A minibinder for a bacterial RimI-like acetylase

The surface this binder covers is a mostly helical patch where greasy side chains lie among charged ones. It belongs to a bacterial ribosomal protein S18 acetylase RimI-like enzyme, and the binder is a helical chain of 66 residues. Every structure and binding outcome here is computed, with no experimental measurement behind it.

Target sequence: MIKIVKATIKNLFEVAPLFDQYRVFYKQESDIEGARMFLTERLNKNESIIFLAYYQNKPAGFVQLYPMFSSVSMQHSYVLNDLFVEEVFRNKQIGGALLGKAKEFCLANRAKGLALETDVDNPAQKLYEKLNWVKDVDCFHYFWTAK

Starting binder: GMTLEEFERAFVREVEEYLASGRASPKAPQQFKEFLKFLKYLKEKGISDQELREVMESFLRIIKNQ

Predicted structure:
Amino acid sequence: MIKIVKATIKNLFEVAPLFDQYRVFYKQESDIEGARMFLTERLNKNESIIFLAYYQNKPAGFVQLYPMFSSVSMQHSYVLNDLFVEEVFRNKQIGGALLGKAKEFCLANRAKGLALETDVDNPAQKLYEKLNWVKDVDCFHYFWTAK
Amino acid sequence: GMTLEEFERAFVREVEEYLASGRASPKAPQQFKEFLKFLKYLKEKGISDQELREVMESFLRIIKNQ
């Protein structure tokens, strides 16, 4: 059984290890204390929305949304910035359930939609396309480092 | 009533008794050290007394159910 809750500060001792594993998957050094502080700051300032999934009462995965805006349409939107399911809980539809919860949240808040970016070789693309995300082929992504 | 400090002392006592009981996960002592550091951080950030109590209650449930 999959149960999904909107995380608050009381859930962060369970979210942070998952977030740390997510960061390690992306080649970062483990830093669970840093994860706790980062996530606390995001929630305390209302800068993100986190959904935590339990599988059979064990923390199994999370998704984190960052608020965004569309100036042209004058609407709220969201970026699905993080999606992670712990390896031992994969292939139990938890990723799809978390994505579904994020879509429900966007609809309930009358958002324009839910954007994401993923590496060109990330196999999660098949899941996103199955769930009706449309790949944007008309834009370049540019980044300037503030050093 | 019970102040946050009194609540926290009772919480620490209960965790320490559980750790000494022989039933705790081998990971629980290190988790408790990390939790106390996190709790200190939350206090410094001005997290409300009610949320701090909830965080402590959540931790106790986590270590007893893992």

On the target, one helical stretch presents Ile9, Lys10, Leu12, Phe13 and Glu14, and another presents Glu33, Arg36, Met37, Thr40, Glu41 and Asn44. The binder meets them with its second and third helices. Each candidate adds substitutions to the running best, which begins as the starting binder. All substitutions are in the binder.

How does Phe59Tyr + Leu60Lys change binding to the target? It boosts predicted binding, and this candidate becomes the running best. In the third helix, Tyr59 rests against target Phe13 as phenylalanine did, while position 60 makes no lasting target contact with either side chain. Binder Gln31 loses touch with Phe13. These contacts do not explain the gain, and neither substitution can take sole credit.

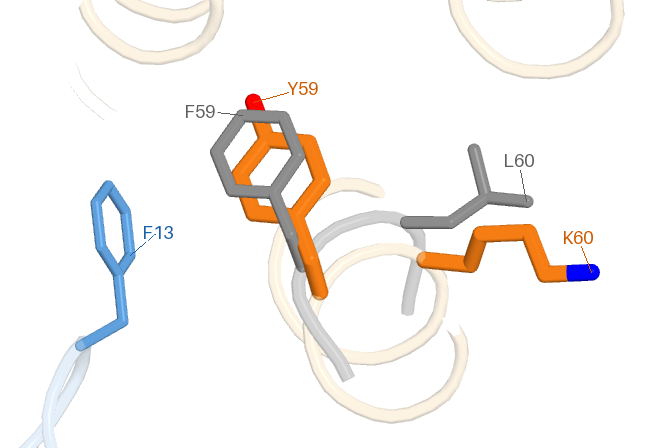
Phe59Tyr + Leu60Lys near target Phe13, with old side chains in gray, new ones in orange and target residues in blue. Dashes in these pictures mark polar contacts in a single prediction; the text counts only contacts that most of the models share.

What is Tyr59Phe + Ile62Met likely to do to binding? It is predicted to diminish it greatly, so the pair is dropped. Position 59 still lies against target Phe13, and Met62, a turn further along, covers Phe13 and Glu14 as isoleucine did. Methionine is more flexible, but the unchanged contacts offer no explanation.

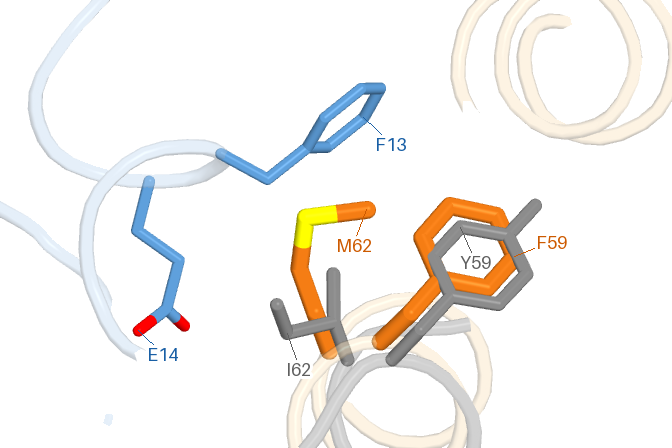
Ile62Met + Tyr59Phe beside target Phe13 and Glu14.

Does Tyr41Arg + Leu42Met + Ser58Asp give the target a stronger partner than the running best? No, a far weaker one is predicted, with no reliable placement on the target. In the running best, second-helix Tyr41 lies on target Met37 and Thr40, Leu42 meets Ile9, and Ser58 hydrogen-bonds to the backbone of Lys10. Putting charges in place of an aromatic ring and a small hydroxyl could disturb both sides of the site.

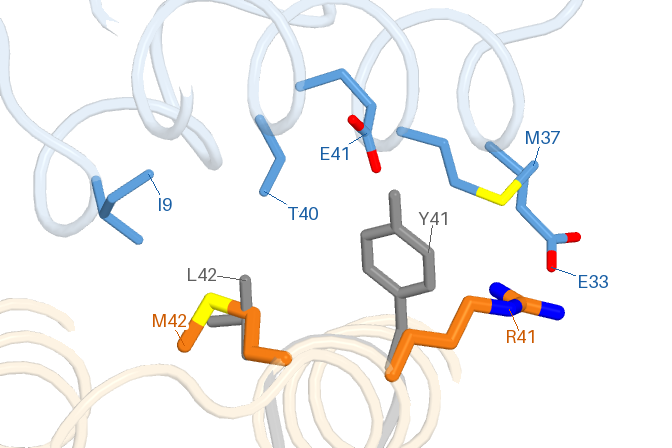
Tyr41Arg + Leu42Met laid onto the earlier design's pose, with target Ile9, Glu33, Met37, Thr40 and Glu41.

Is the Tyr41Asn + Glu54Val version a better binder than the running best? No, it is predicted to be much poorer. Asn41 reaches target Met37 but not Thr40, although binder Lys45 now also touches Met37. Val54, in the third helix, still meets target Lys10 but lacks glutamate's complementary charge. Either the lost ring or the lost charge may be responsible.

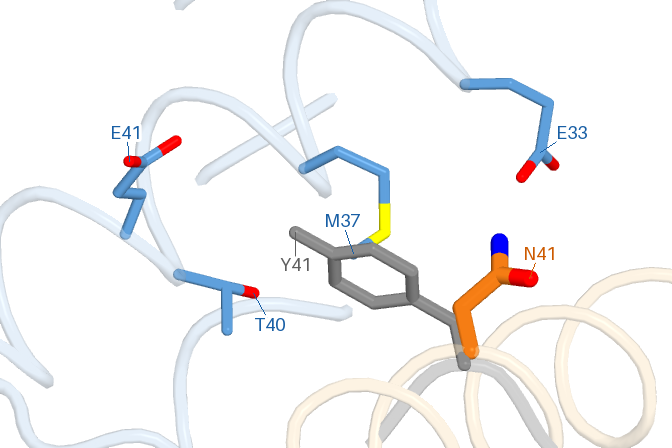
Tyr41Asn with target Glu33, Met37, Thr40 and Glu41.

Is Ser25Ala + Val55Ala likely to make the binder stickier? Yes, it is predicted to be stickier, and both substitutions are carried forward. Position 25 sits in a loop with no persistent target contact. Third-helix Val55 leaned on target Ile9 and Lys10, whereas alanine only grazes Lys10. Binder Ile47, in a loop, now reaches Ile9, though binder Arg61 comes near the like-charged Lys10. The smaller side chain may let the binder settle differently around Ile9.

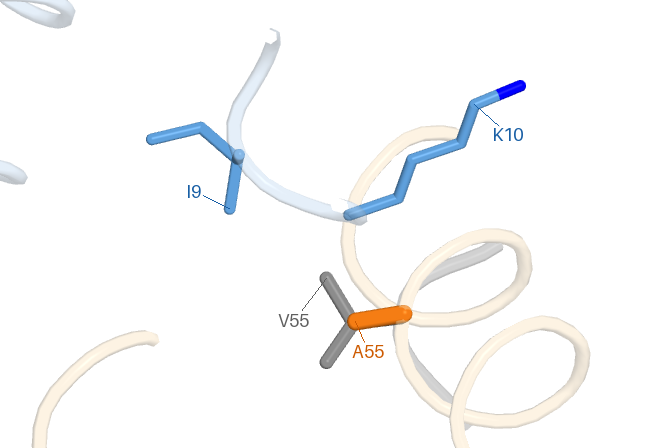
Val55Ala beside target Ile9 and Lys10.

Which way does Val12Gln + Ala20Arg shift affinity? Sharply downward in the prediction, which no longer settles on a bound arrangement. Both positions belong to the first helix, and neither had a regular target contact. Lost contacts therefore cannot explain the result, though these larger polar side chains might unsettle the binder's own fold.

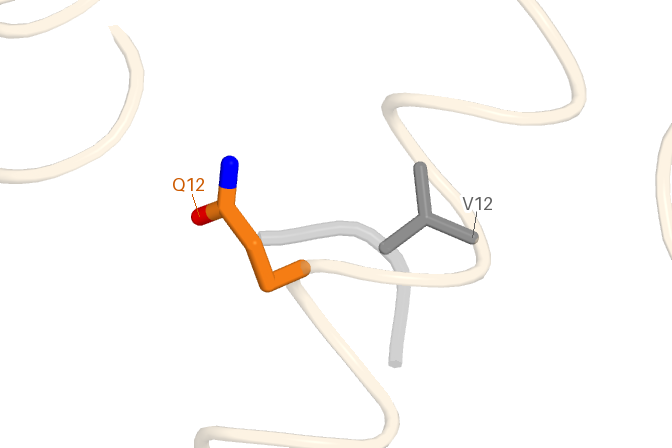
Val12Gln, with no target residue close enough to be drawn.

What change in binding follows from Tyr41Trp + Leu42Glu? Predicted binding erodes badly, and the docking becomes uncertain. Tyr41 covered target Met37 and Thr40, and Leu42 covered Ile9 and Thr40. Tryptophan remains aromatic but is bulkier, while glutamate brings a charge to a greasy contact. The glutamate is a plausible culprit, but this pair cannot clear the tryptophan.

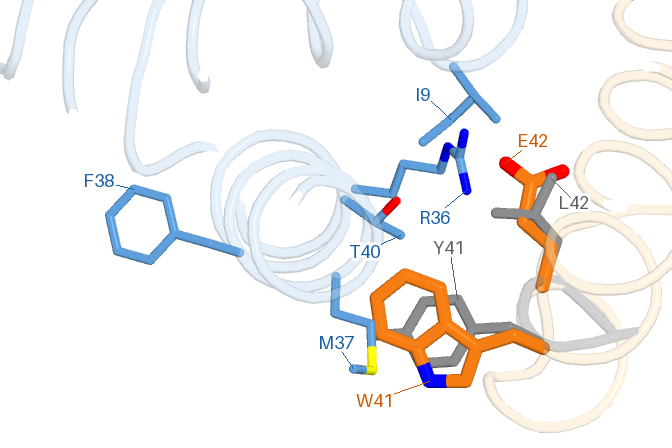
Tyr41Trp + Leu42Glu overlaid on the earlier design's pose, with target Ile9, Arg36, Met37, Phe38 and Thr40.

What is the likely effect of Tyr41Asn + Leu42Gln? Binding is predicted to be much weaker, again without a dependable pose. These amides carry no charge, yet they remove the ring and branched hydrocarbon that covered target Ile9, Met37 and Thr40. That suggests the patch needs nonpolar surface as well as neutrality.

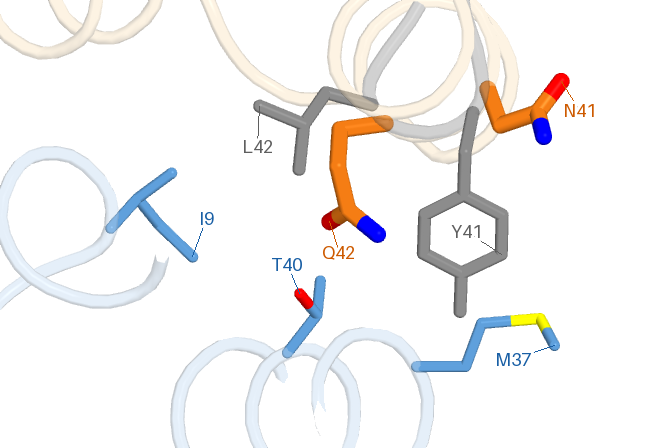
Tyr41Asn + Leu42Gln placed on the earlier design's pose, with target Ile9, Met37 and Thr40.

Would Lys37Trp + Lys45Met offer the target a stronger partner? No, a far weaker one is expected. These second-helix lysines formed salt bridges, Lys37 with target Glu33 and Lys45 with target Glu41. Trp37 lies against Glu33 and Met37, and Met45 only brushes target Asn44. Binder Arg61 no longer crowds Lys10, but that relief and the new packing apparently cannot replace the charge pairs.

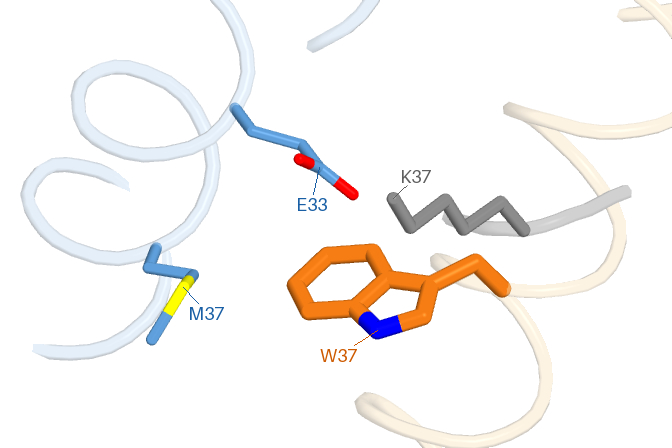
Lys37Trp beside target Glu33 and Met37.

Does Phe32Leu + Tyr59Phe + Ile62Met make a better binder than the running best? Yes, it is predicted to be better, and it becomes the running best. Phe59 and Met62 keep the contacts with target Phe13, Met62 also meets Glu14, and binder Gln31 returns to Phe13. Second-helix position 32 has no sustained target contact before or after. The same substitutions at 59 and 62 fared very badly earlier, so context seems to matter. Leu32 may alter the binder's internal packing, but Ala25 and Ala55 have also arrived since then, so it cannot take the credit alone.

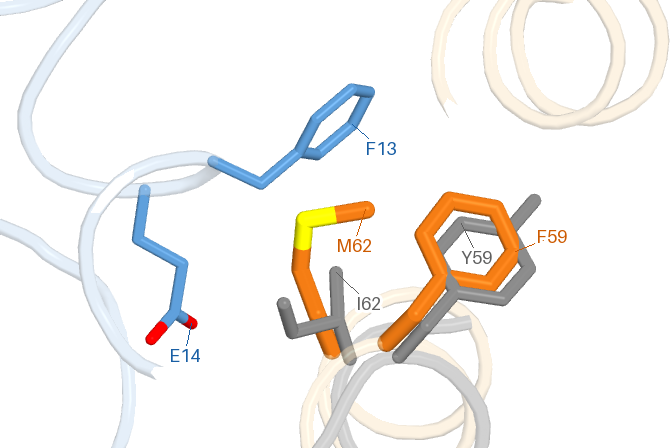
Ile62Met + Tyr59Phe with target Phe13 and Glu14.

Should Glu34Val + Phe35Trp make the binder stickier? No, it is expected to be far less sticky, and no trustworthy complex emerges. Both second-helix residues touched target Phe13, and Glu34 also formed a salt bridge with Arg36. Valine cannot pair with that charge, and tryptophan may be too large for the space beside Phe13.

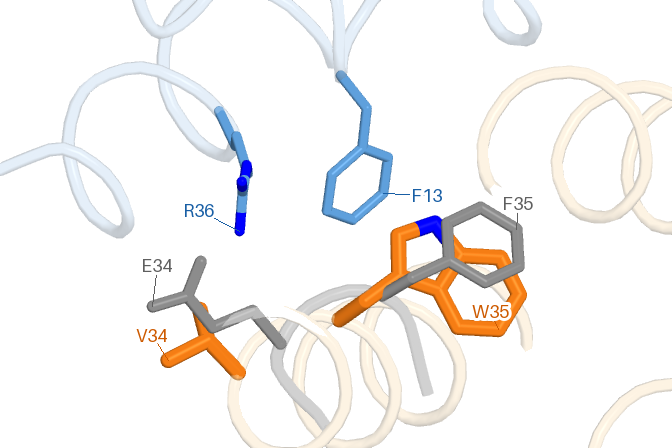
Glu34Val + Phe35Trp near target Phe13 and Arg36.

In which direction does Ser58Glu + Phe59Trp move affinity? Downward; predicted affinity drops steeply. Glu58 still touches target Lys10 but loses serine's hydrogen bond to its backbone and sits near the like-charged Glu14. Trp59 stays on Phe13, while binder Gln31 slips off it. Repulsion, the missing bond and crowding could each contribute.

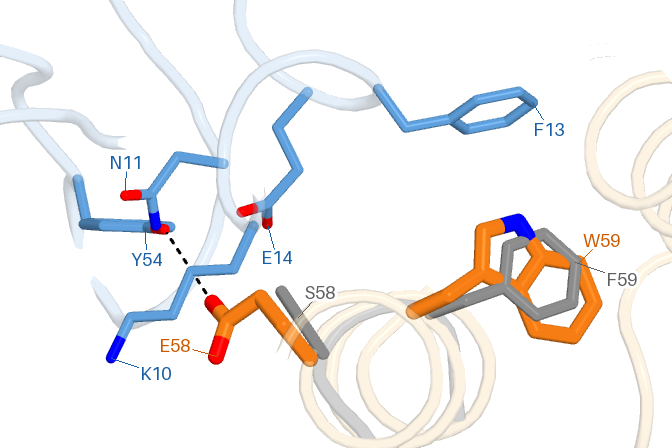
Ser58Glu + Phe59Trp with target Lys10, Asn11, Phe13, Glu14 and Tyr54.

How does binding respond to Leu42Ala + Phe59Leu? It erodes heavily in the prediction. Ala42 falls short of target Ile9 and Thr40, although binder Phe38 now touches Ile9. Leu59 still meets Phe13, without an aromatic ring, and binder Gln31 loses that contact. Both side chains remain nonpolar, so size and shape probably matter too.

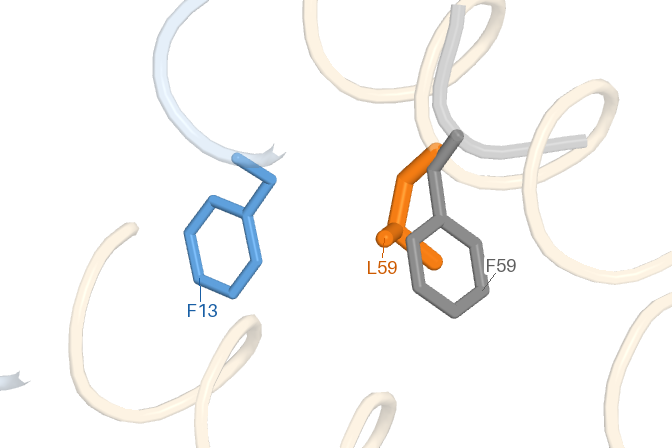
Phe59Leu beside target Phe13.

What is Phe35Asn + Phe38Ile likely to do to binding? It is expected to diminish it severely, and the binder's position is left unresolved. In the second helix, Phe35 met target Phe13, and Phe38 lay against Leu12 and Arg36. A small amide and a branched aliphatic group probably cannot replace these broad, flat rings at the center of the interface.

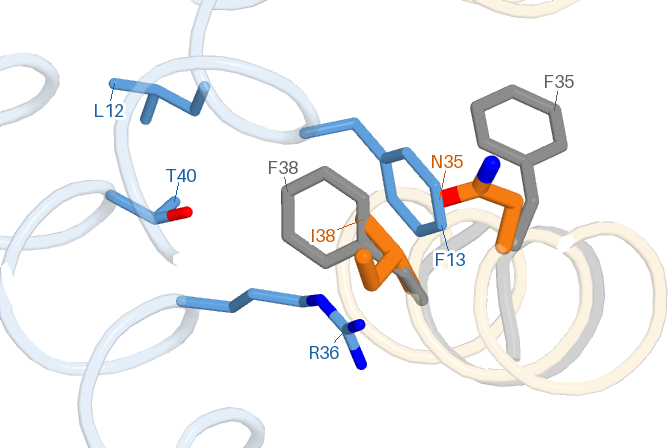
Phe38Ile + Phe35Asn superimposed on the earlier design's pose, with target Leu12, Phe13, Arg36 and Thr40.

Does the target gain a stronger partner from Glu51Ile + Ala55Gly + Ser58Leu? No, the prediction is a much weaker one with no clear binding mode. Along the third helix, Glu51 only skimmed target Ile9, while Ala55 and Ser58 sat against Lys10. Glycine tends to loosen helices, and leucine adds bulk while giving up serine's hydrogen bond, so either could spoil this close approach.

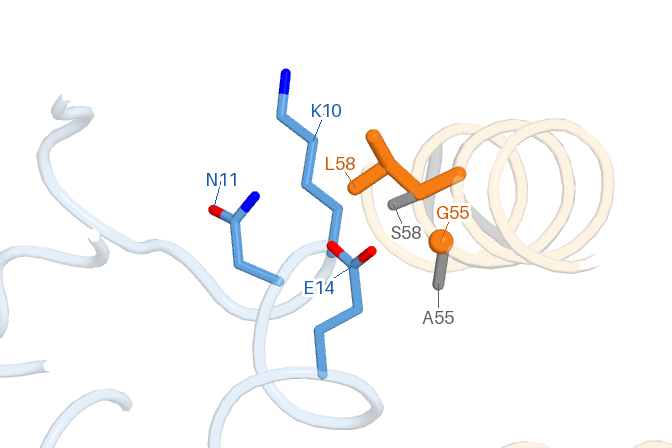
Ser58Leu + Ala55Gly laid onto the earlier design's pose, with target Lys10, Asn11 and Glu14.

Is the Gln31Arg + Tyr41Arg version better than the running best? No, it is expected to bind far more poorly. Second-helix Arg31 hardly reaches target Phe13, where glutamine made contact. Arg41 keeps Met37 but gives up Thr40, while binder Phe38 gains a contact with Met37. As with asparagine at 41, losing Thr40 accompanies a poor result, hinting that the ring's breadth is useful.

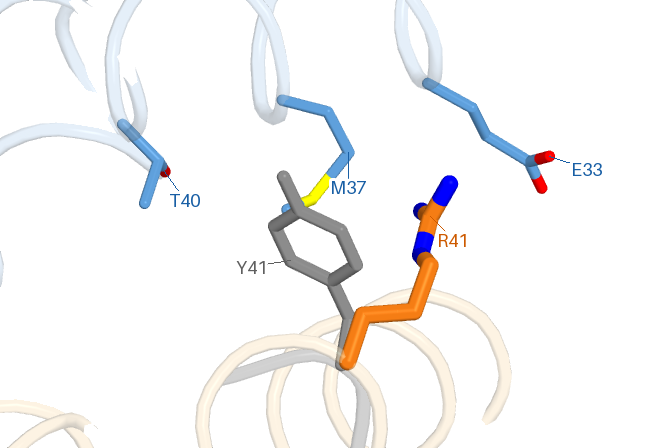
Tyr41Arg with target Glu33, Met37 and Thr40.

Will Glu34Pro + Glu54Leu + Ala55Lys make the binder stickier? No, it is modelled as much less sticky, with no convincing fit to the target. Proline cannot keep Glu34's salt bridge to target Arg36 and may kink the second helix. Where Glu54 and Ala55 faced target Lys10, the candidate removes a negative charge and adds a positive one, which probably invites repulsion.

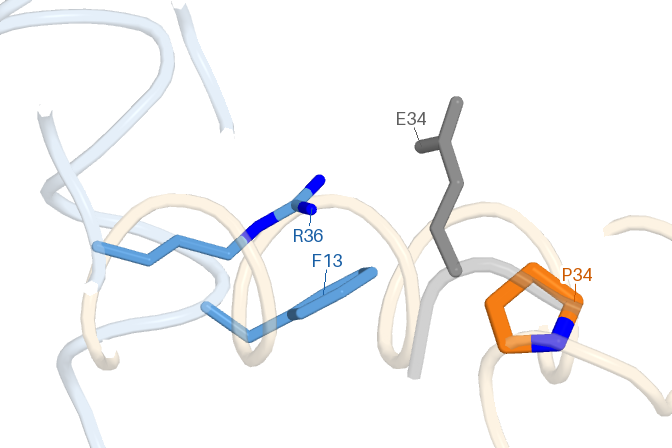
Glu34Pro overlaid on the earlier design's pose, with target Phe13 and Arg36.

Where does Glu34Thr + Glu51Leu take affinity? Downward by a wide margin in the prediction. Thr34 still touches target Phe13 but forms no salt bridge with Arg36, and binder Gln31 leaves Phe13. Leu51 makes the same glancing contact with Ile9 as glutamate. The lost salt bridge is the likeliest cause, consistent with the valine and proline candidates at 34.

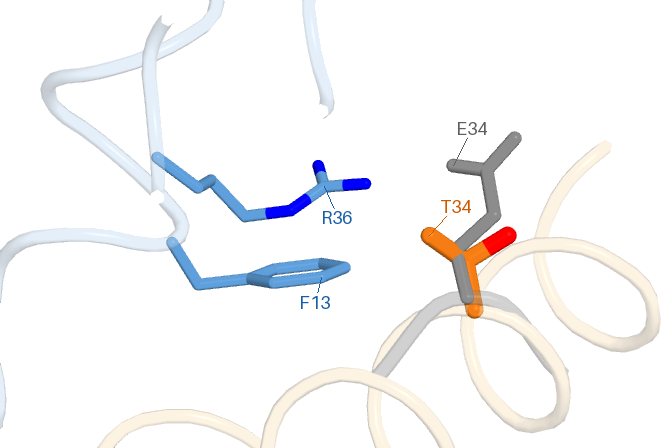
Glu34Thr beside target Phe13 and Arg36.

How does Ala25Ser + Ala55Val + Met62Ile affect binding? It greatly erodes predicted binding, so these returns to the starting residues are dropped. Ser25 has no stable target contact, and Ile62 meets Phe13 and Glu14 as methionine did. Val55 regains target Ile9, but binder Ile47 loses it, and binder Lys37 stops packing against Glu33. This fits the idea that a small residue at 55 lets Ile47 approach, without isolating that effect.

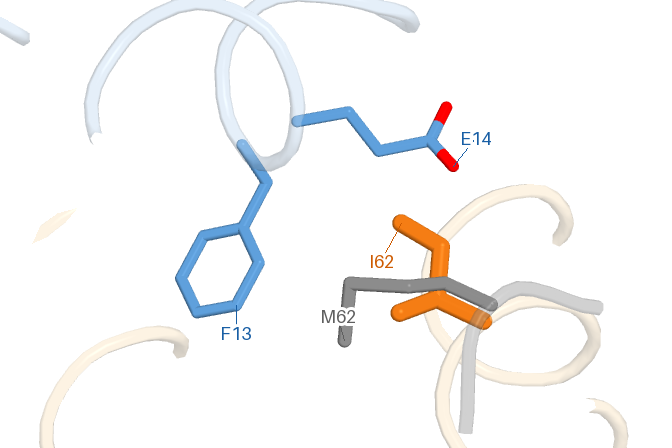
Met62Ile beside target Phe13 and Glu14.

The overall best is the candidate made with Phe32Leu + Tyr59Phe + Ile62Met. It differs from the start by Ser25Ala + Phe32Leu + Val55Ala + Leu60Lys + Ile62Met, with position 59 back at phenylalanine. Its modelled interface is confident, and it is predicted to bind far better than the starting binder.

Final binder: GMTLEEFERAFVREVEEYLASGRAAPKAPQQLKEFLKFLKYLKEKGISDQELREAMESFKRMIKNQ

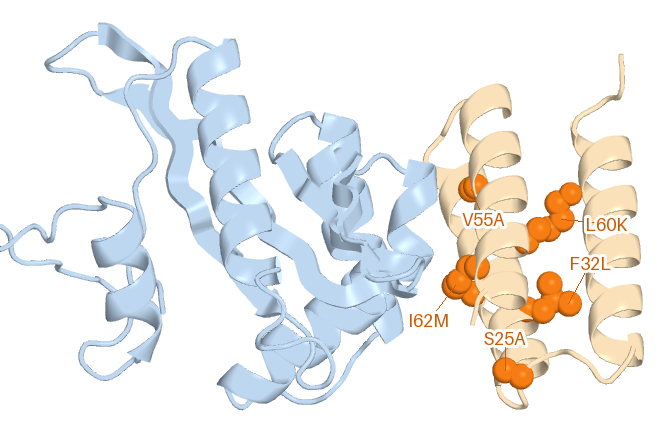
The whole final complex, with the target in pale blue, the binder in pale orange and side chains that differ from the start as orange spheres.

For this target, the predictions favor a well-fitted nonpolar center. Target Phe13 is surrounded by binder Gln31, Glu34, Phe35, Met62 and an aromatic residue at 59, where both phenylalanine and tyrosine appear in improved designs. Binder Phe38 covers target Leu12 and Arg36, Tyr41 spans Met37 and Thr40, and Leu42 and Ile47 meet Ile9. Near target Lys10, small side chains are favored: alanine at 55, and serine at 58 for its backbone hydrogen bond. Around this center, the predictions favor opposite charges, with binder Glu34 facing target Arg36, Lys37 facing Glu33, and Glu54 near Lys10.

They argue against replacing Tyr41 and Leu42 with smaller or charged residues, crowding Phe13 with tryptophan, trading salt bridges for greasy side chains, and putting proline or glycine in the contact helices. Positions away from the target deserve care as well. Because every candidate combines substitutions, these preferences are inferred from groups of changes, and a pair that fares badly in one design can belong to an improvement in another.